Mutations in a nanobody designed against ribosomal protein bS16

The nanobody covered a surface of bS16, a protein of the bacterial small ribosomal subunit, where strands and loops rich in arginine and lysine lay beside a helix and a patch of tyrosine and aliphatic side chains. All structures were computer models, and every effect on binding was predicted from them rather than measured.

Target sequence: MLRIRLSRHGRKKDPHYRVVVAEKHKAREGRFVEIVGYYNPALKPVRLKLDLDRIEHWVKQGAQPSNTVRVLINKVRQST

Starting nanobody: QVQLVESGGGSAQPGGSLRLSCAVSGSISDIHIVGWFRQAPGKQRELVARIRRVIDYINYADSVKGRFTISRDNGWNTVYLQSNSLKPEDSAVYYCNVDTDIDDEDGEDGYWGQGTQVTVSS

Computed backbone of the complex, before any changes:
Amino acid sequence: MLRIRLSRHGRKKDPHYRVVVAEKHKAREGRFVEIVGYYNPALKPVRLKLDLDRIEHWVKQGAQPSNTVRVLINKVRQST
Amino acid sequence: QVQLVESGGGSAQPGGSLRLSCAVSGSISDIHIVGWFRQAPGKQRELVARIRRVIDYINYADSVKGRFTISRDNGWNTVYLQSNSLKPEDSAVYYCNVDTDIDDEDGEDGYWGQGTQVTVSS
């Protein structure tokens, strides 16, 4: 089953996250289908960018967004 | 290795309260998600509450909103569940779950405790 979830990209002390489409176990191996966003909470201002059109595409194909991703989607929609 | 020990379970009357605790010990580098699940006889295990550190977000099951409160200590070594206004349908084995993955939805790849029984009389 495909998931849309956060994945660690940066170093432990420098948290950069990607929002990725991946199968559950392959995301932990760094194998994913597509990057659909970035989240860096340590920056000022916080960097949050999502490709909502691509996210919608994958959801229509049956990919399941995590609750974390759902929260991030809502933040982007509220700031537009 | 990582060990989780739940405590605070037991019997309660309807409307009563219990405070569950989960002590996390062992070699664990970063805990990013902590939570409580429960399983009643003949039912599937269900989420009760989770804290997601990365986005500082708490998620509760609808059946416990307003009655239960999840919390943790500053070091993320102890997880709590304050369970108020208990009902017979809250009777279950309660499991602590911790996860080093930043965004695991079902806790399956995390660490689980042995469980603590909560029984609310009918």
């Amino acid at each position: 089953m495909l998931r849309i979830r956060l994945s660690r990209h940066g170093r432990k002390k420098d948290p950069h996250y990607r929002v990725v489409v991946a199968e559950k176990h392959k995301a932990r191996e760094g194998r994913f289908v597509e990057i659909v966003g970035y989240y860096n909470p340590a920056l000022k201002p916080v960097r949050l960018k999502l490709d909502l059109d691509r996210i919608e595409h994958w959801v229509k194909q049956g990919a399941q967004p995590s609750n974390t991703v759902r929260v991030l989607i809502n933040k982007v929609r509220q700031s537009t | 290795q990582v060990q989780l020990v739940e405590s605070g379970g037991g019997s309660a009357q309807p409307g009563g309260s219990l405070r569950l605790s989960c002590a996390v010990s062992g070699s664990i580098s970063d805990i990013h998600i902590v939570g409580w699940f429960r399983q009643a006889p003949g039912k599937q295990r269900e989420l009760v509450a989770r804290i997601r550190r990365v986005i500082d977000y708490i998620n509760y099951a609808d059946s416990v909103k307003g009655r239960f409160t999840i919390s943790r200590d500053n070091g993320w070594n102890t997880v709590y569940l304050q369970s108020n206004s208990l009902k017979p349908e809250d009777s279950a084995v309660y499991y602590c779950n911790v996860d080093t993955d930043i965004d695991d939805e079902d806790g399956e790849d995390g660490y689980w405790g042995q469980g603590t029984q909560v029984t609310v009389s009918s």

Residues were numbered sequentially along each chain, without an antibody numbering scheme. Each step mutated the template, meaning the best nanobody found up to that point.

1. I55L altered a CDR2 isoleucine that rested against target Y39, T68, V71 and L72. The variant ranked about level with the template, which was retained. Leucine kept the same partners except T68, suggesting that this hydrophobic patch could accept either aliphatic shape.

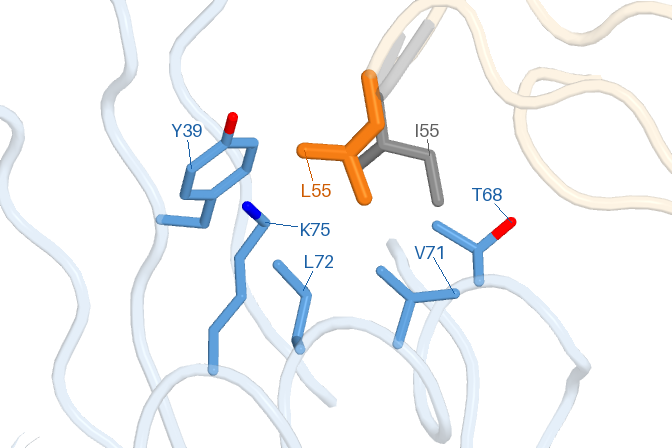
I55L near target Y39, T68, V71 and L72, with the old side chain in gray, the new one in orange and target residues in blue. In every panel, a dashed line is a polar contact in that particular model; the description keeps to bonds found in a majority of the models.

2. S29D in CDR1 was paired with D103T in CDR3. S29 only grazed target K12, whereas D103 lay against target R5, L6 and T68 and hydrogen-bonded to S66, T68 and the L6 backbone. The pair was predicted to weaken binding greatly, and no reliable complex emerged. Loss of the well-connected aspartate was a plausible cause, though the mutations were not separated.

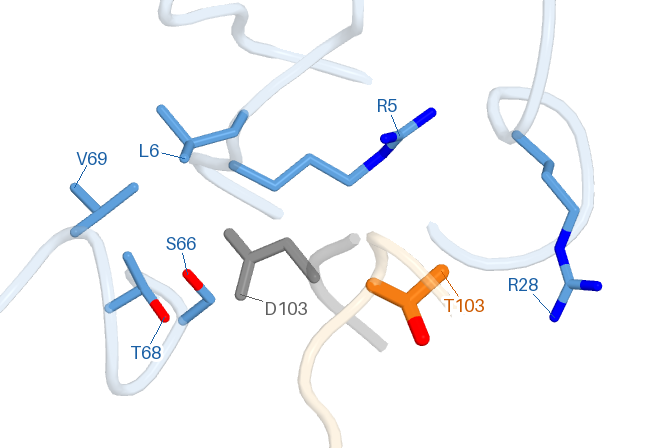
D103T among target R5, L6, S66 and T68.

3. S29W put a large aromatic ring in place of the serine at the fringe of target K12. This variant ranked lower. Tryptophan lay against target K12 and K13, so the added contact brought no benefit, and the contacts alone did not explain the decline.

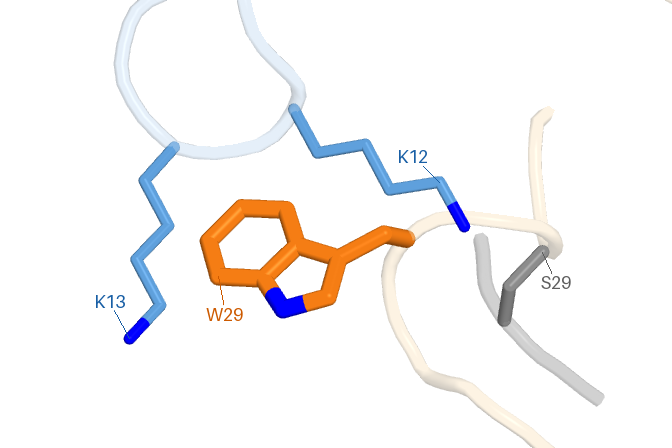
S29W beside target K12 and K13, with the old binder laid onto the new pose.

4. I55F and Y57F changed the isoleucine on the hydrophobic patch and a nearby CDR2 tyrosine that touched target V71. The result was expected to be a weaker binder, and its placement was uncertain. A rigid ring at 55 may have fitted poorly, but the lost hydroxyl at 57 could also have mattered.

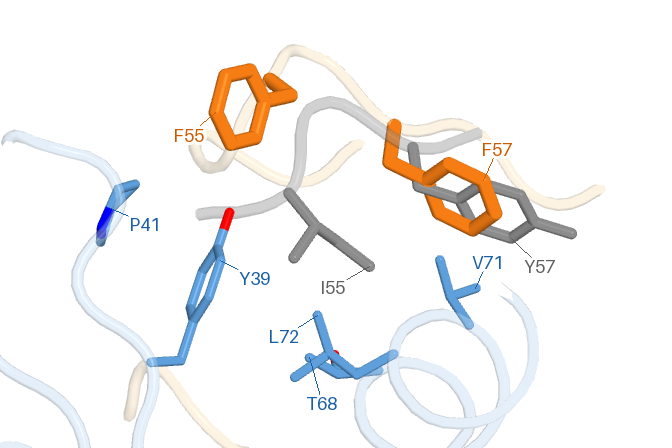
I55F and Y57F near target Y39, T68, V71 and L72, with the variant laid onto the earlier design's pose.

5. S29D was combined with D101W, which replaced a CDR3 aspartate salt-bridged to target R5 and R28. The design ranked far lower and could not be positioned reliably. Tryptophan offered bulk but no charge to the arginines, a likely cost, although S29D may have contributed.

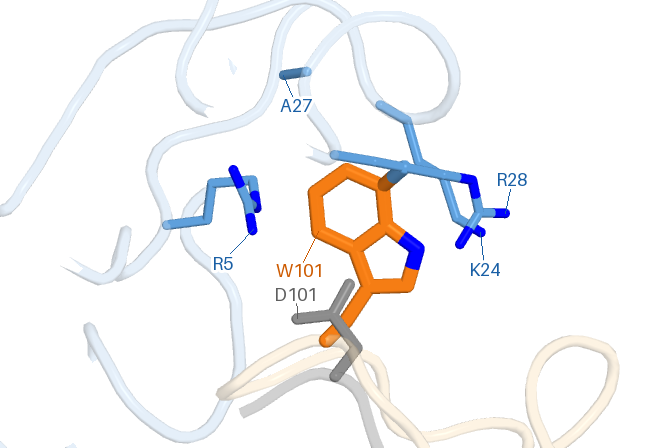
D101W near target R5 and R28.

6. Y57I replaced the tyrosine against target V71, and D106W replaced a CDR3 aspartate that formed salt bridges with target R3 and K24. A much weaker binder was expected, with no dependable binding geometry. Removing an acid from this basic surface may have been responsible, but neither mutation was tested alone.

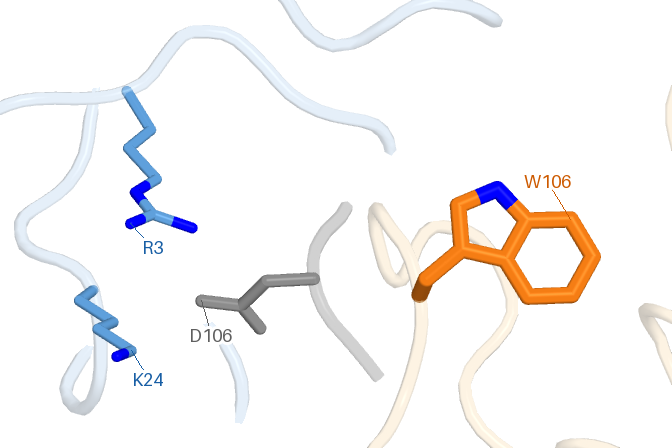
D106W beside target R3 and K24.

7. R52H changed a CDR2 arginine that hydrogen-bonded to target T68, while D109P changed a CDR3 aspartate in marginal contact with target H25 and R28. Together they were predicted to weaken binding severely, leaving the complex poorly defined. Histidine may have been too short to reach T68, or proline may have distorted CDR3.

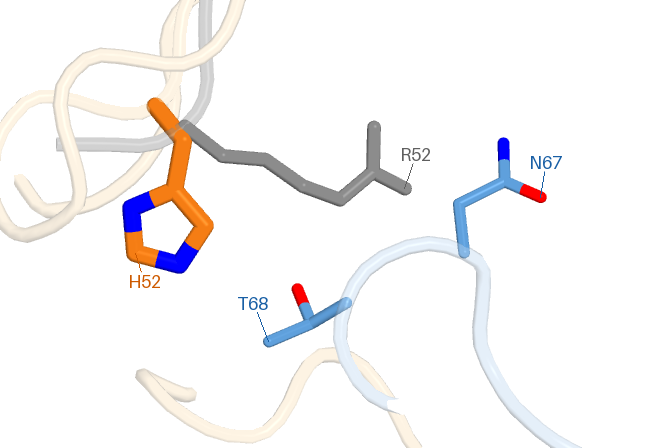
R52H near target N67 and T68, with the variant laid onto the earlier design's pose.

8. I55F was tried with D101N, changing the isoleucine on the hydrophobic patch and the aspartate paired with target R5 and R28. The variant ranked lower. The nanobody shifted: F55 kept target Y39 and L72 but exchanged T68 and V71 for V46, L48 and K75, while N101 had no persistent partner. The ring's altered fit and the missing charge could each have contributed.

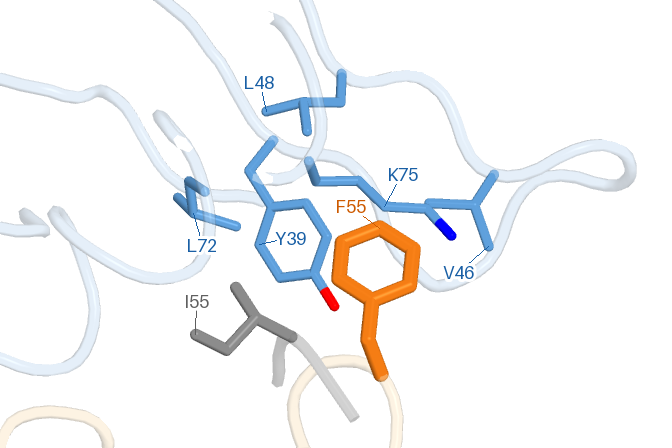
I55F among target Y39, V46, L48, L72 and K75, with the old binder laid onto the new pose.

9. I55W enlarged the residue on the hydrophobic patch, and I102Q replaced a CDR3 isoleucine nestled against target L6, S7, R8 and Y17. The outcome was a far lower rank, without a trustworthy model of the complex. Crowding at 55, a polar amide in the nonpolar seat at 102, or both could have accounted for it.

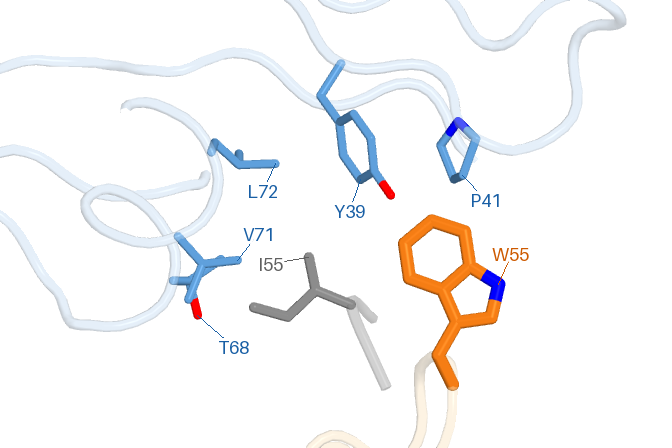
I55W near target Y39, T68, V71 and L72, with the variant laid onto the earlier design's pose.

10. D103E lengthened the aspartate bonded to target L6, S66 and T68. It came with E105V, replacing a CDR3 glutamate that lay along target S66 and N67 and hydrogen-bonded to the N67 backbone. The pair was predicted to weaken binding sharply, and no convincing arrangement was found. Glutamate may have overreached at 103, and valine's side chain could not accept a hydrogen bond at 105.

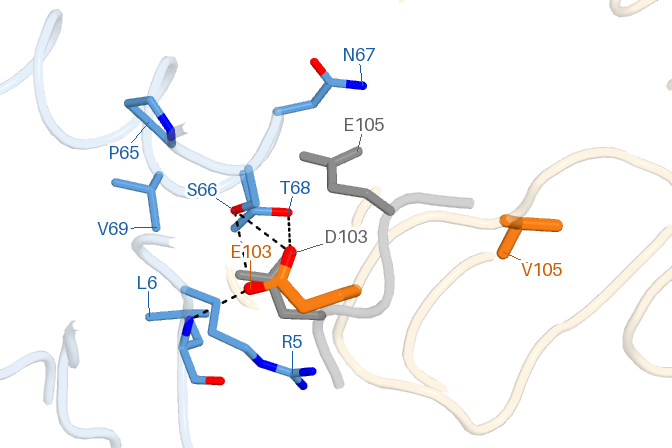
D103E and E105V near target L6, S66, N67 and T68.

11. D101N alone neutralized the aspartate paired with target R5 and R28 while preserving its shape. The variant was expected to be a weaker binder. Asparagine merely brushed R28, and the nanobody's D106 also lost its salt bridges to target R3 and K24. The charge at 101 therefore appeared to help hold the surrounding loop in place, consistent with the variants in steps 5 and 8.

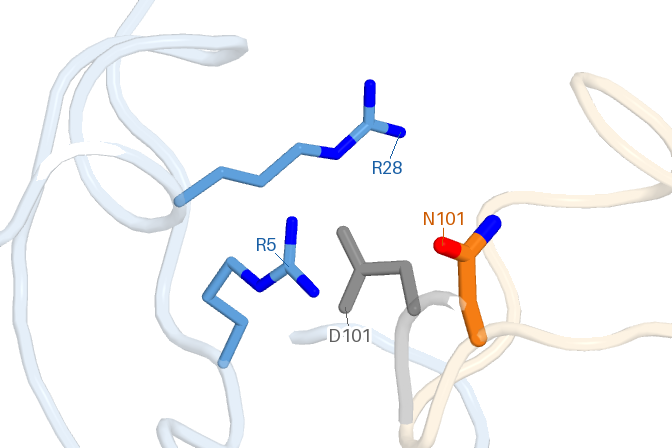
D101N beside target R5 and R28.

12. D103R reversed the charge of the aspartate that touched target R5 and bonded to L6, S66 and T68. It ranked far below the template and yielded no credible pose. A long cation was probably ill suited to a site that held a compact hydrogen-bond acceptor beside an arginine.

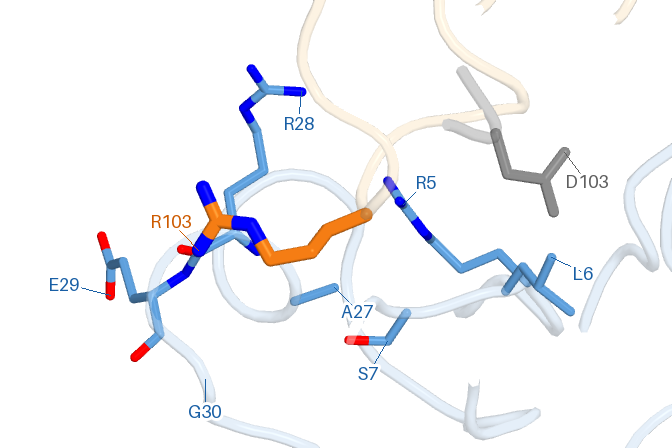
D103R near target R5, L6, S7 and R28, with the variant laid onto the earlier design's pose.

13. V54I enlarged a CDR2 valine touching target Y17 and Y39, and I102P replaced the isoleucine against target L6, S7, R8 and Y17. These mutations were predicted to weaken binding. I54 additionally reached target L6, and CDR1 gained contacts with target R8 and Y17, but P102 lost R8 and the nanobody's D103 no longer lay against target T68. Proline may have unsettled CDR3, although its effect was not isolated.

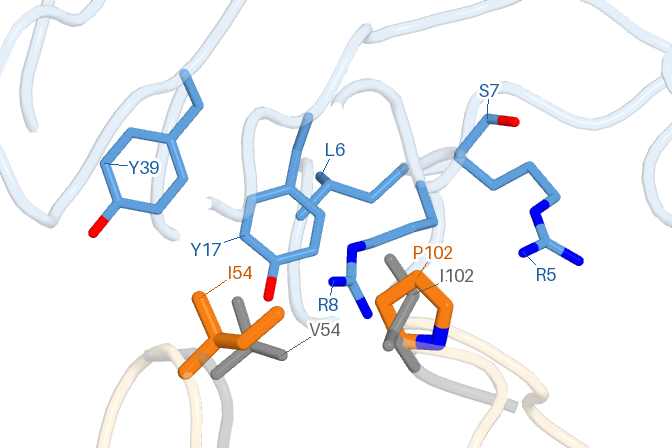
V54I and I102P near target L6, S7, R8, Y17 and Y39.

14. R52K and E105D preserved the charges of the arginine bonded to target T68 and the glutamate bonded to the target N67 backbone. The variant was expected to be a stronger binder and became the template. Both new residues kept those bonds. The nanobody's D103 gained a backbone hydrogen bond to target R5 and its Y57 reached target N67, while its V54 lost target Y39. Shorter side chains may have allowed closer seating, but neither mutation could be credited individually.

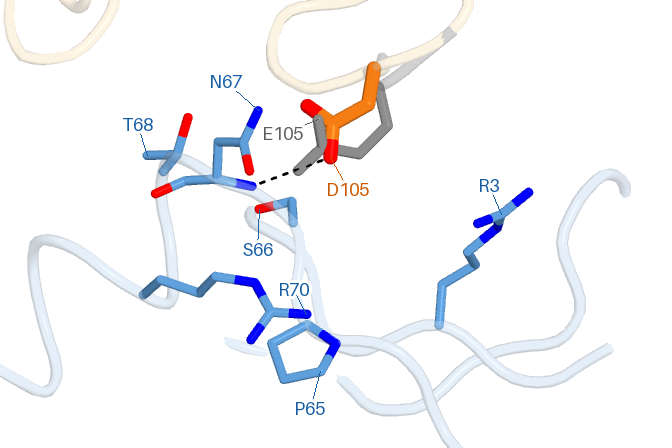
E105D beside target S66, N67 and T68.

15. D105Q replaced the new aspartate, which lay along target S66 and N67 and bonded to the N67 backbone. Binding was predicted to weaken greatly. Glutamine made no lasting contact, and hydrogen bonds from the nanobody's H32 to target R8 and its K52 to target T68 disappeared. Since the similarly sized glutamate had held this site, charge was the likelier issue: carboxylates suit the exposed backbone amides at the start of a helix.

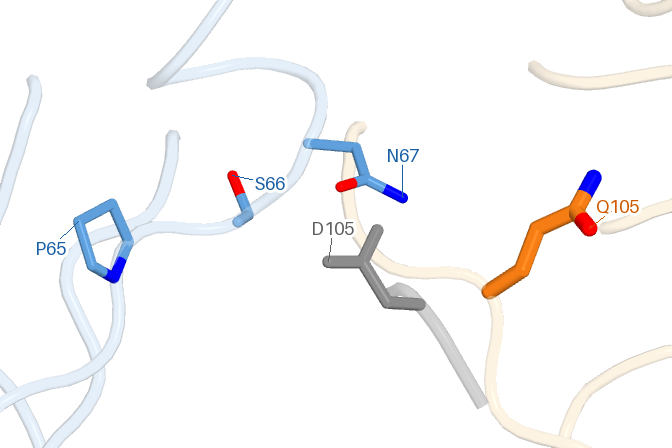
D105Q near target P65, S66 and N67.

16. N59Q lengthened a CDR2 asparagine that, in this template, made only slight contact with target N67. The rank was essentially unchanged, and the mutation was not kept. Q59 rested against N67 and the nanobody's K52 bonded to it, but Y57 and D105 lost their packing against that target residue. The gains and losses seemed to cancel.

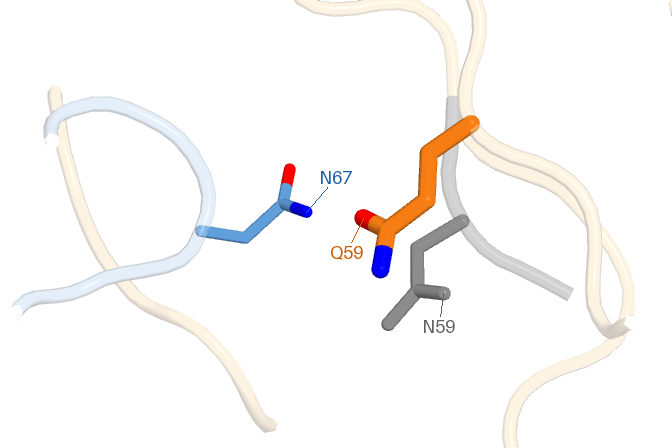
N59Q beside target N67.

17. D103L substituted a similarly branched but nonpolar side chain for the aspartate bonded to target R5, L6, S66 and T68. The variant was expected to be a far weaker binder, and its position on the target was unresolved. Leucine presumably left the polar groups of this site without a side-chain partner.

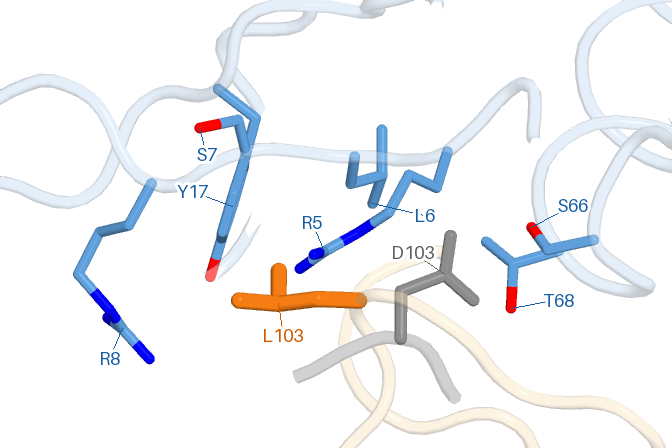
D103L among target R5, L6, S66 and T68.

18. D103S placed a small hydroxyl group at the same site, where aspartate linked the target L6 backbone with S66 and T68. It ranked much lower, again without a well-determined complex. Polarity alone was apparently insufficient. Taken together, the substitutions at 103 suggested a need for both the charge and the reach of aspartate.

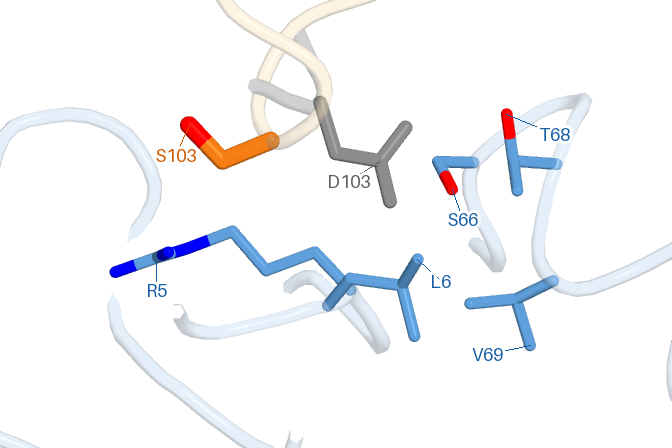
D103S among target R5, L6, S66 and T68.

19. Y57L replaced the tyrosine that now lay against target N67 and V71. The mutation was predicted to strengthen binding and was carried forward. Leucine kept both partners, and the nanobody's K52 and N59 gained hydrogen bonds to target N67, although its D105 no longer lay against that residue. The smaller side chain may have covered V71 while leaving room around N67. Phenylalanine and isoleucine had been tried here only alongside other mutations, so they offered no direct comparison.

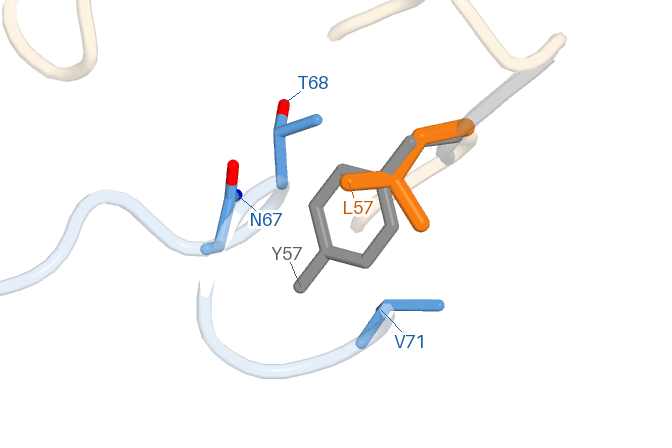
Y57L near target N67, T68 and V71.

The best design overall carried R52K, Y57L and E105D. It ranked far higher than the starting nanobody, and its modelled interface was of moderate confidence.

Final nanobody: QVQLVESGGGSAQPGGSLRLSCAVSGSISDIHIVGWFRQAPGKQRELVARIKRVIDLINYADSVKGRFTISRDNGWNTVYLQSNSLKPEDSAVYYCNVDTDIDDDDGEDGYWGQGTQVTVSS

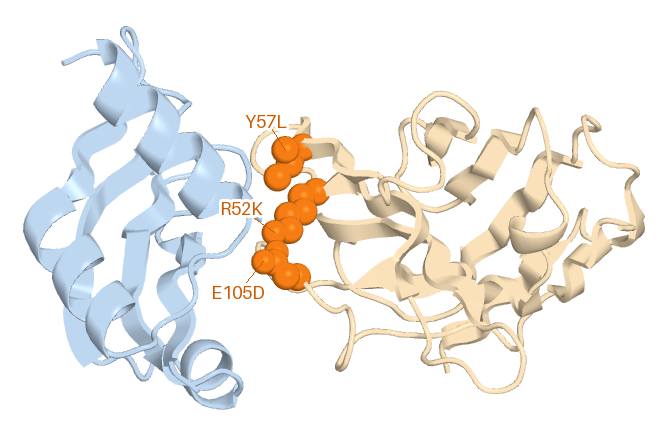
The final complex, with the target in pale blue, the binder in pale orange and side chains that differ from the start as orange spheres.

Against this target, the predictions favored an acidic CDR3 with precisely placed carboxylates. The clearest needs were aspartate at 103, bonded to target L6, S66 and T68, a negative charge at 101 facing target R5 and R28, and an acid at 105 against the target N67 backbone. The nanobody's D99, D106, E108 and D109 extended the charge pairing across target R3, K24 and R28, though none was tested alone.

Beside these acids, the favored design used medium-sized aliphatic residues: I102 and V54 against target L6 and Y17, isoleucine or leucine at 55 against target Y39 and V71, and leucine at 57 over V71. Its K52 and N59 supplied hydrogen bonds around target N67 and T68. The predictions argued against replacing D103, neutralizing 101 or 105, and adding tryptophan at 29. Aromatic rings at 55 and prolines in CDR3 also appeared best avoided, although that evidence came only from paired mutations.